Side-chain substitutions in a minibinder against the ribonuclease P protein

The target is the ribonuclease P protein component from Prevotellaceae.

Target sequence: MVEKPSNSFPKQERICSKKLMDRLFNGRESHAMSAYPIRVIYRFETQEGGDDELPKAQVLMSVPKKCFKRAVKRNRVKRQMREAYRCNRHLLTAQVPENKSVLIAFVWLDAALYPTKEVAEKMKNLLQRISEKL

Starting minibinder: MKEKLLVIKYKNYEFVMIPPPNFDFDMKNGVLISKSKKTGKIVEEIPVELLKKQGLKVSLAEDDEEVDKAFEELEEEEN

Backbone model:
Amino acid sequence: MVEKPSNSFPKQERICSKKLMDRLFNGRESHAMSAYPIRVIYRFETQEGGDDELPKAQVLMSVPKKCFKRAVKRNRVKRQMREAYRCNRHLLTAQVPENKSVLIAFVWLDAALYPTKEVAEKMKNLLQRISEKL
Amino acid sequence: MKEKLLVIKYKNYEFVMIPPPNFDFDMKNGVLISKSKKTGKIVEEIPVELLKKQGLKVSLAEDDEEVDKAFEELEEEEN
Repeated sequence: MVEKPSNSFPKQERICSKKLMDRLFNGRESHAMSAYPIRVIYRFETQEGGDDELPKAQVLMSVPKKCFKRAVKRNRVKRQMREAYRCNRHLLTAQVPENKSVLIAFVWLDAALYPTKEVAEKMKNLLQRISEKL
Repeated sequence: MKEKLLVIKYKNYEFVMIPPPNFDFDMKNGVLISKSKKTGKIVEEIPVELLKKQGLKVSLAEDDEEVDKAFEELEEEEN
């Protein structure tokens, strides 16, 4: 029996790359769900053993220009999403096994601003639902 | 030292990436770096020019004003 390396490095870039973007947005193993006005696209990845440390989650935030024409509003919403994620990410990352990680993109869907508390509630909802799929 | 955000422009999309817990992002001499807080070890280095060849434009930002400025600067690079 010939044993081959699985989930090999260095063929994957860990921070950002076209390969990461293609895996997340175009991959067959990516999943999507929504807690309006937030949509999440995510995929679970199996980490290969070795000396290299990998993060539990790699998270992207996006607010499309079609939602808000002014960059100030888009960045305000990105800030809301980032803060909501930081405050609640333990709901997901604490559940990720040592041999796995998750790639996640949170994408805003609405053309209106929302209260920060509501953004946090939607983020919590999505993080819990993602963790249930582990 | 404040957490640095990775600002990414890819095609018509604008992304901000938060560093994972126990990791910091940095950029030195045109190289994007991810460093482990636990070990102090650089876990990844990638030249910004390599990312640009792949269609990704990147920079770092520490606050919302820098995020705004970073996206403006990345759009200017397209011209």

All structures and binding outcomes here are predictions drawn from modeled interfaces, not measurements.

The first variant changes binder Met17 to Leu, Glu44 to Leu and Leu56 to Lys, and the calculation strongly disfavors it against its parent, the starting design. Leu44 still packs on target Ile15 but cannot make the glutamate's hydrogen bonds to the backbone of target Arg14 and Ile15. Leu17 trades target Ile15 for Val59, and Lys56 loses target Lys18 and Met21. Binder Leu32 and Ser34 also leave target Ile15, so thinner hydrophobic packing may be the cost.

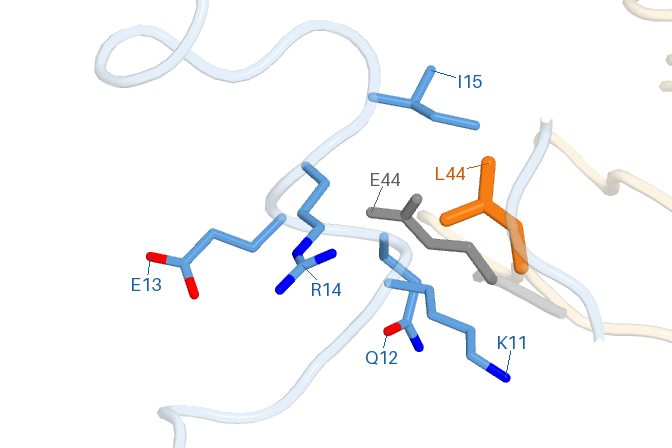
Binder Glu44 to Leu beside target Arg14 and Ile15, with the old side chain gray, the new one orange and target residues blue. The close-ups each come from a single predicted structure, whose polar contacts are dashed; the text counts only contacts that most of the models share.

Tyr13 to Gln, Lys38 to Arg and Glu44 to Asn together are predicted to boost binding, and this variant becomes the parent. In a binder loop, Arg38 forms a salt bridge with target Glu53, which the lysine only grazed. That is a plausible source of the gain, though it is not isolated. Position 13 has no steady contact either way. Asn44 keeps target Ile15 but drops the backbone hydrogen bonds, so these seem dispensable.

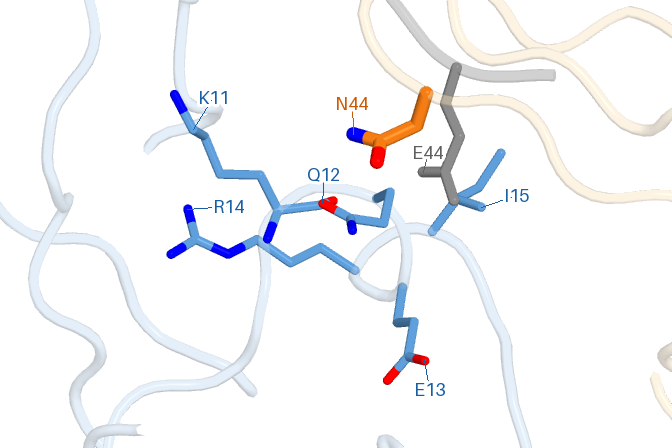
Binder Glu44 to Asn near target Arg14 and Ile15.

Next come Ser34 to Tyr, Leu56 to Phe and Asp64 to Tyr, which sharply diminish predicted binding. Tyr34 adds target Pro55, and Phe56 adds target Cys16 and Met21. On the binder's second helix, however, Asp64 formed salt bridges with target Arg79 and Arg82, and a neutral tyrosine can only pack against them. The extra surface may be poor compensation for the lost charge pairing.

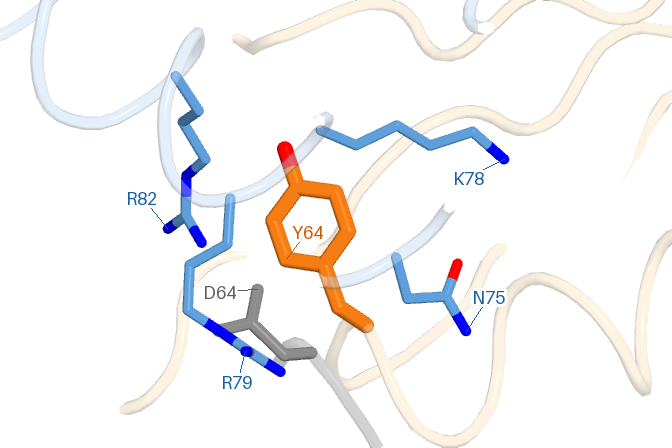
Binder Asp64 to Tyr among target Asn75, Lys78, Arg79 and Arg82.

A variant with Phe23 to Trp, Leu56 to Phe and Val58 to Arg is heavily disfavored by the calculation. It yields no reliable bound structure, so there are no new contacts to read. In the parent, Phe23 lies against target Glu53, Leu54 and Pro55, and Val58 just reaches target Cys16. All three replacements are larger, which makes crowding a possibility.

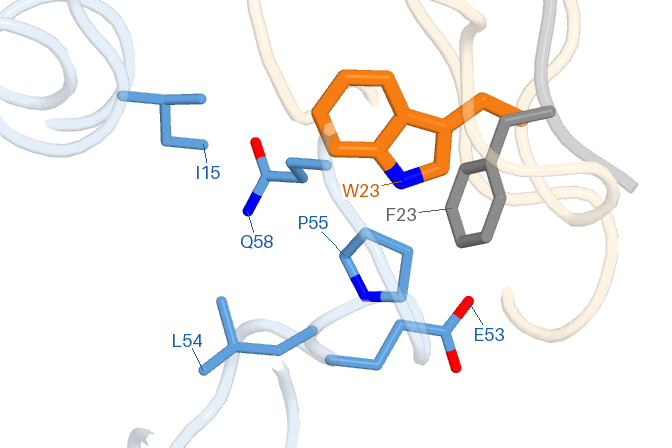
Binder Phe23 to Trp by target Glu53, Leu54 and Pro55.

Changing Leu5 to Val, Pro20 to Ile and Arg38 to Leu is predicted to diminish binding. Ile20 packs on target Pro55 as the proline did. The shorter Val5 hardly reaches target Arg82, and Leu38 has no charge to pair with target Glu53. Either loss could matter, as could the packing that binder Phe23 gives up on that same glutamate.

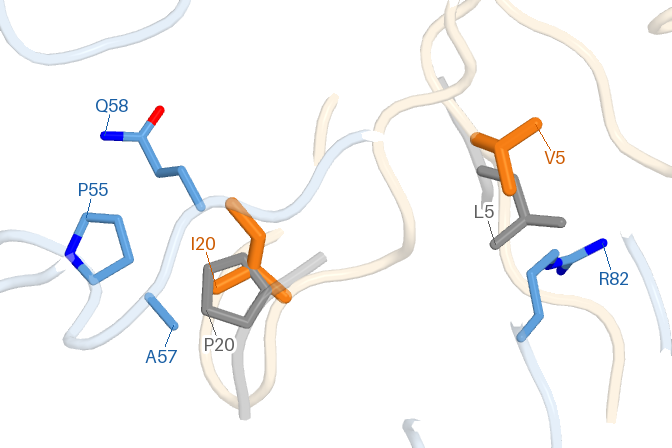
Binder Pro20 to Ile and Leu5 to Val, with target Pro55 and Arg82.

The calculation disfavors the combination of Leu32 to Thr, Leu51 to Met and Leu56 to Ser. Met51 gains packing on target Ser17, but Thr32 loses target Ile15 and Ser56 only brushes target Lys18. Binder Gln54 also loses its hydrogen bond to that lysine's backbone. Small polar side chains may cover this stretch of the target less well than the leucines did.

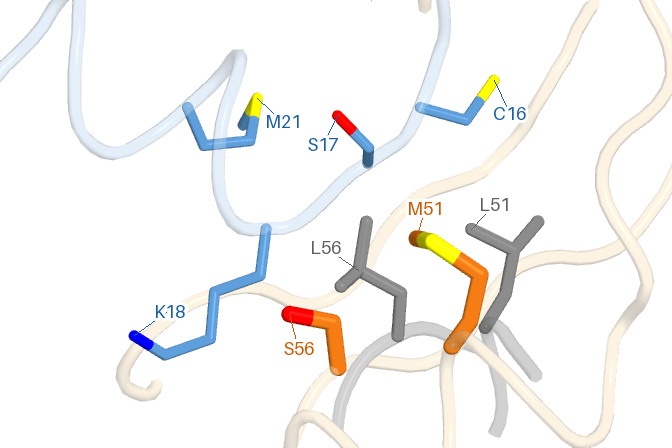
Binder Leu56 to Ser and Leu51 to Met along target Cys16, Ser17, Lys18 and Met21.

With Glu14 to Ile and Ile33 to Glu, predicted binding is essentially unchanged, and the parent stays. Ile14 gives up salt bridges with target Arg74 and Lys78 but keeps the backbone hydrogen bond to target Ser62. Position 33 remains at the fringe of target Ile15. The bridges may be worth little, or new contacts from binder Tyr10 to target Phe25 and Asn26 may offset their loss.

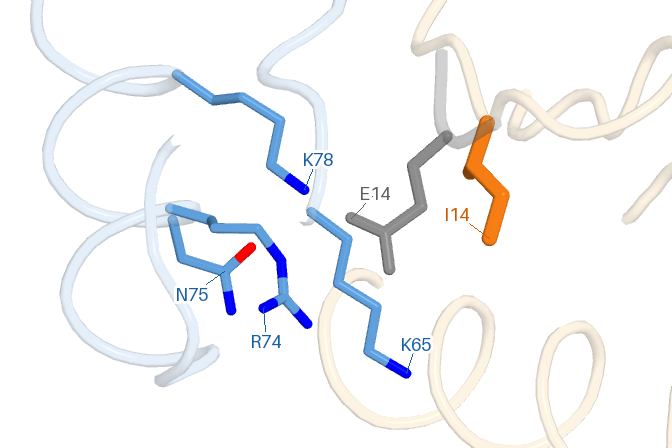
Binder Glu14 to Ile near target Lys65, Arg74 and Lys78.

Phe15 to Asn, paired with Glu75 to Lys, is disfavored by the calculation. From the binder's second strand, Phe15 rests on a mostly hydrophobic patch of target Met21, Phe25, Leu60 and Ser62, which the small, polar asparagine only skims. Reversing the charge at binder position 75 also removes a salt bridge with target Lys65. Both substitutions could contribute.

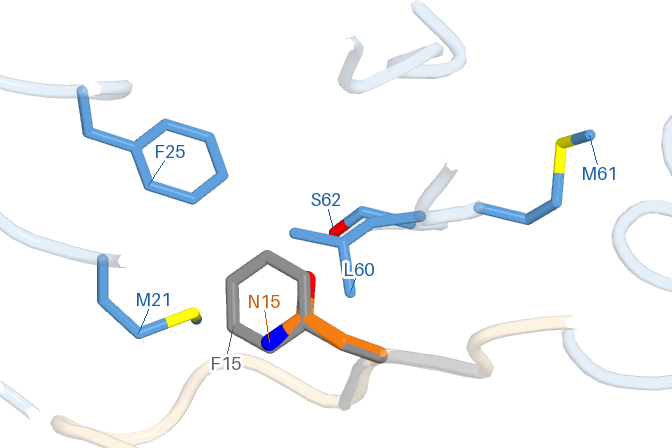
Binder Phe15 to Asn facing target Met21, Phe25, Leu60 and Ser62.

When Tyr10 to Val, Phe15 to Thr and Ile46 to Arg are combined, the prediction is for diminished binding. Val10 no longer reaches target Met21. Thr15 touches target Leu60 and hydrogen-bonds to target Ser62, but leaves target Met21 and Phe25. Arg46 gains a hydrogen bond to the backbone of target Gln12, and new backbone pairing appears at target Val63 and Lys65. These additions apparently cannot replace the aromatic rings.

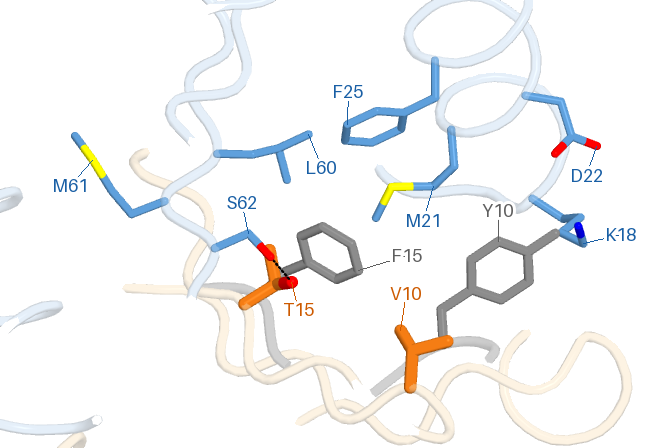
Binder Phe15 to Thr and Tyr10 to Val, with target Met21, Phe25, Leu60 and Ser62.

Ile18 to Arg, Arg38 to Glu and Phe71 to Met bring a steep fall in predicted binding. Ile18 packed on target Arg82 and paired its backbone with target Val59. Arg18 instead puts a positive charge close to target Arg82, Arg86 and Arg89, where repulsion is likely. Glu38 cannot bridge to the equally negative target Glu53, while Met71 stays peripheral, near target Asn75 and Lys78.

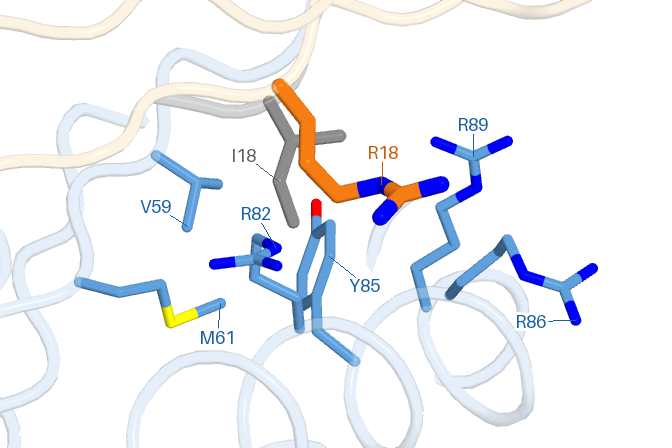
Binder Ile18 to Arg near target Arg82, Arg86 and Arg89.

The variant carrying Tyr10 to Leu, Phe15 to Tyr and Leu51 to Val is predicted to diminish binding. The contacts do not readily explain this: Leu10 keeps target Met21, Tyr15 keeps all the phenylalanine's partners, and position 51 remains marginal. One possibility is that the hydrophobic patch accommodates a tyrosine hydroxyl poorly.

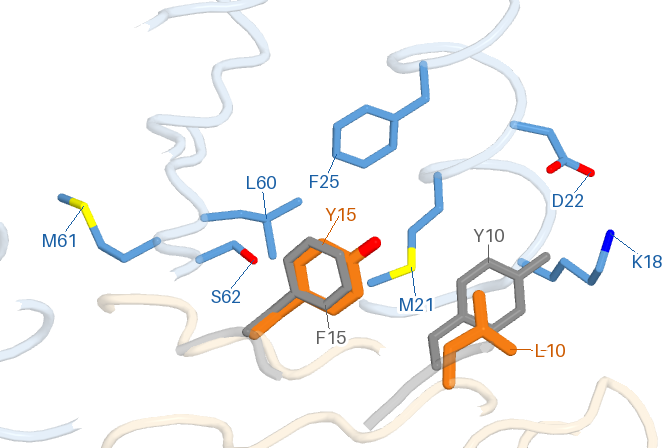
Binder Phe15 to Tyr and Tyr10 to Leu, with target Met21, Phe25, Leu60 and Ser62.

Introducing Leu5 to Met, Ile18 to Lys and Leu56 to Arg gives a variant that the calculation strongly disfavors. No dependable binding pose emerges. In the parent, Leu5 and Ile18 pack on target Arg82, and Leu56 packs on target Ser17 and Lys18. Both new positive charges would therefore sit beside positive target residues, which suggests repulsion, as with arginine at position 18.

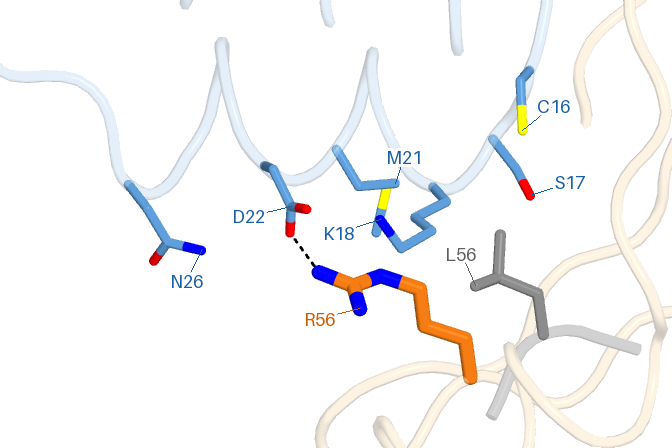
Binder Leu56 to Arg by target Cys16, Ser17, Lys18 and Met21.

Tyr10 to Gln, Phe15 to Val and Val58 to Ser are predicted to diminish binding greatly. Val15 retains only target Leu60, Gln10 leaves target Met21, and Ser58 makes no lasting contact. The binder shifts, losing the hydrogen bonds from its Glu14 to target Ser62 and its Gln54 to target Lys18. The two rings may help hold the whole binder in place.

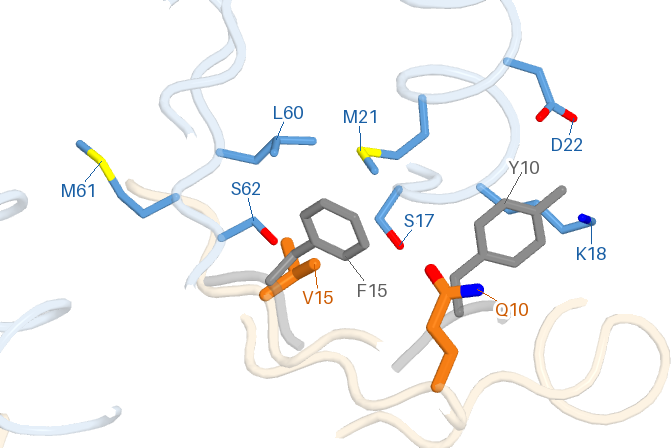
Binder Phe15 to Val and Tyr10 to Gln, with target Met21, Leu60 and Ser62.

Asn44 to Leu, Leu56 to Gly and Ala70 to Ile leave predicted binding about level with the parent, which is kept. Leu44 packs on target Ile15 as the asparagine did, Gly56 loses target Ser17 and Lys18, and position 70 stays out of contact. The binder shifts, shedding some packing while its Glu3 gains a salt bridge with target Arg89. Leucine at 44 can evidently be tolerated, so it may not have caused the first variant's drop.

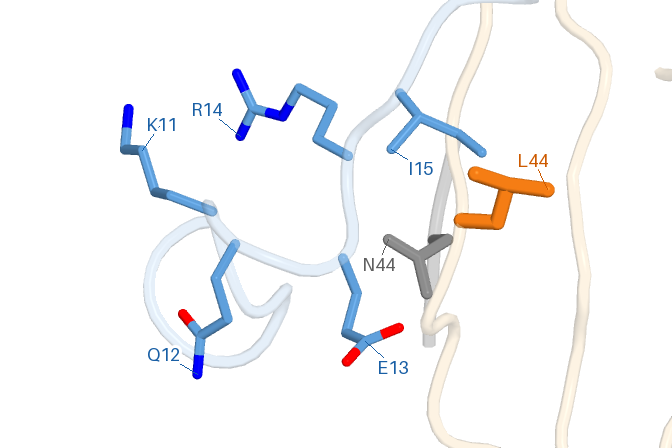
Binder Asn44 to Leu near target Arg14 and Ile15.

The calculation is largely indifferent to Ile33 to His with Leu56 to Ala, so the parent stands. Neither new side chain holds a steady contact. The pose moves, with binder Tyr10 leaving target Met21 and binder Asp64 gaining a salt bridge with target Arg86. Leu56 again looks dispensable, which suggests that the earlier serine variant suffered more from its other substitutions.

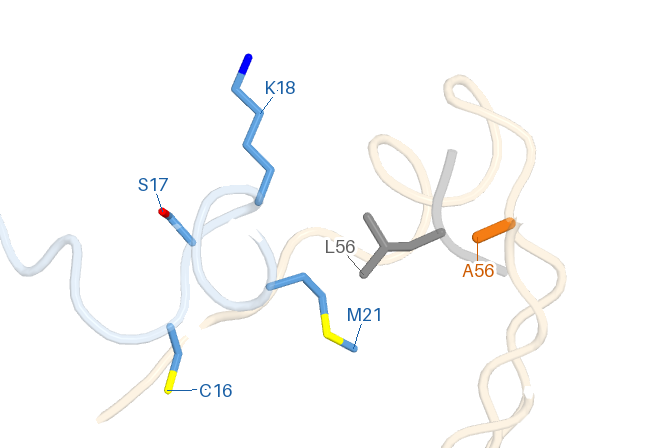
Binder Leu56 to Ala beside target Ser17 and Lys18.

Pro21 to Glu with Asp68 to Tyr is favored by the calculation and becomes the parent. The loop proline simply packed on target Arg89. Glu21 keeps that packing, adds a salt bridge to the arginine and hydrogen-bonds to target Thr93, a good chemical match for this positive helix. Tyr68 trades a hydrogen bond with target Asn75 for packing on target Ala71, and binder Ile18 loses its backbone pairing with target Val59.

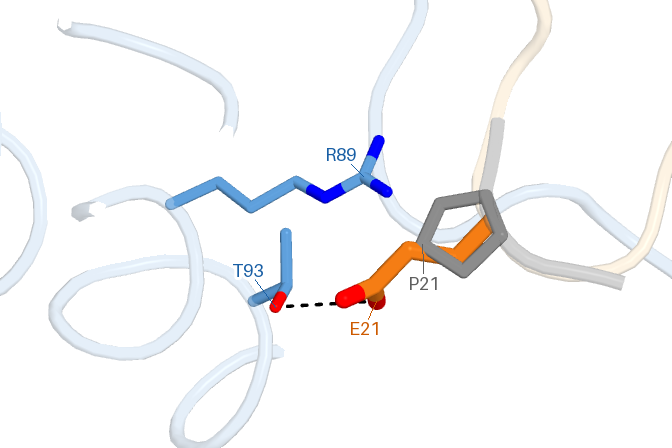
Binder Pro21 to Glu with target Arg89 and Thr93.

Leu56 to Ile, Tyr68 to Asp and Phe71 to Leu make little difference to predicted binding, and are not adopted. Ile56 keeps target Ser17 and Lys18, Asp68 recovers its hydrogen bond to target Asn75, and Leu71 loosens contact with target Lys78. Because reverting position 68 has no evident cost here, Glu21 is the likelier source of the previous gain, although the accompanying substitutions leave some doubt.

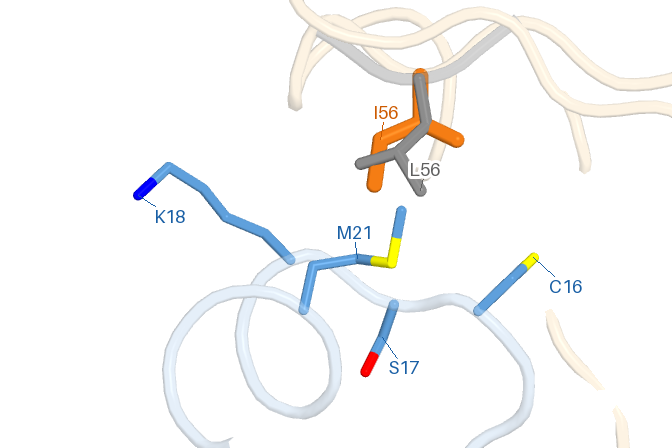
Binder Leu56 to Ile along target Cys16, Ser17, Lys18 and Met21.

The best design overall carries Tyr13 to Gln, Pro21 to Glu, Lys38 to Arg, Glu44 to Asn and Asp68 to Tyr. It is predicted to bind far better than the start, with a confidently modeled interface.

Final minibinder: MKEKLLVIKYKNQEFVMIPPENFDFDMKNGVLISKSKRTGKIVNEIPVELLKKQGLKVSLAEDDEEVYKAFEELEEEEN

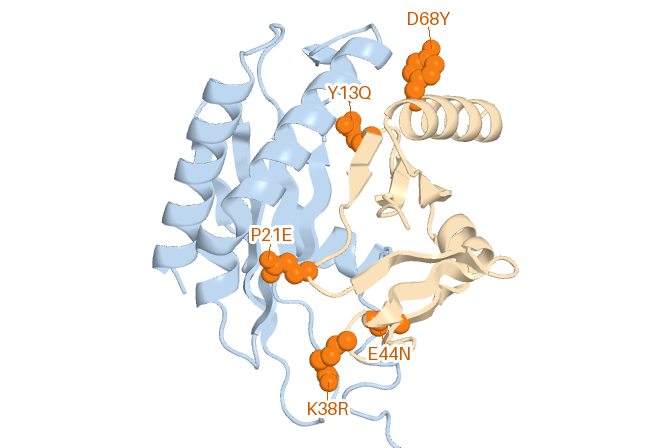
The final complex, with the target pale blue, the binder pale orange and side chains that differ from the start as orange spheres.

The predictions favor a binder whose second strand lies along target Met61 and Ser62, with backbone hydrogen bonds from binder positions 16 and 14. Beside these, they favor phenylalanine at binder position 15, covering target Met21, Phe25 and Leu60, with binder Tyr10 alongside. Every variant replacing that phenylalanine is disfavored, although each carries other substitutions. Binder Leu32 on target Ile15 and binder Phe23 on target Pro55 also seem worth keeping.

Around this core, the predictions favor complementary charge: binder Glu21 against target Arg89, Asp64 against target Arg79 and Arg82, and Arg38 against target Glu53. Binder positions 14, 33, 44 and 68 appear more forgiving, and position 56 accepts small or aliphatic residues. The choices to avoid, judging from these combined substitutions, are positive charge at binder position 18, lysine, arginine or phenylalanine at 56, and small or polar replacements for the ring at 15.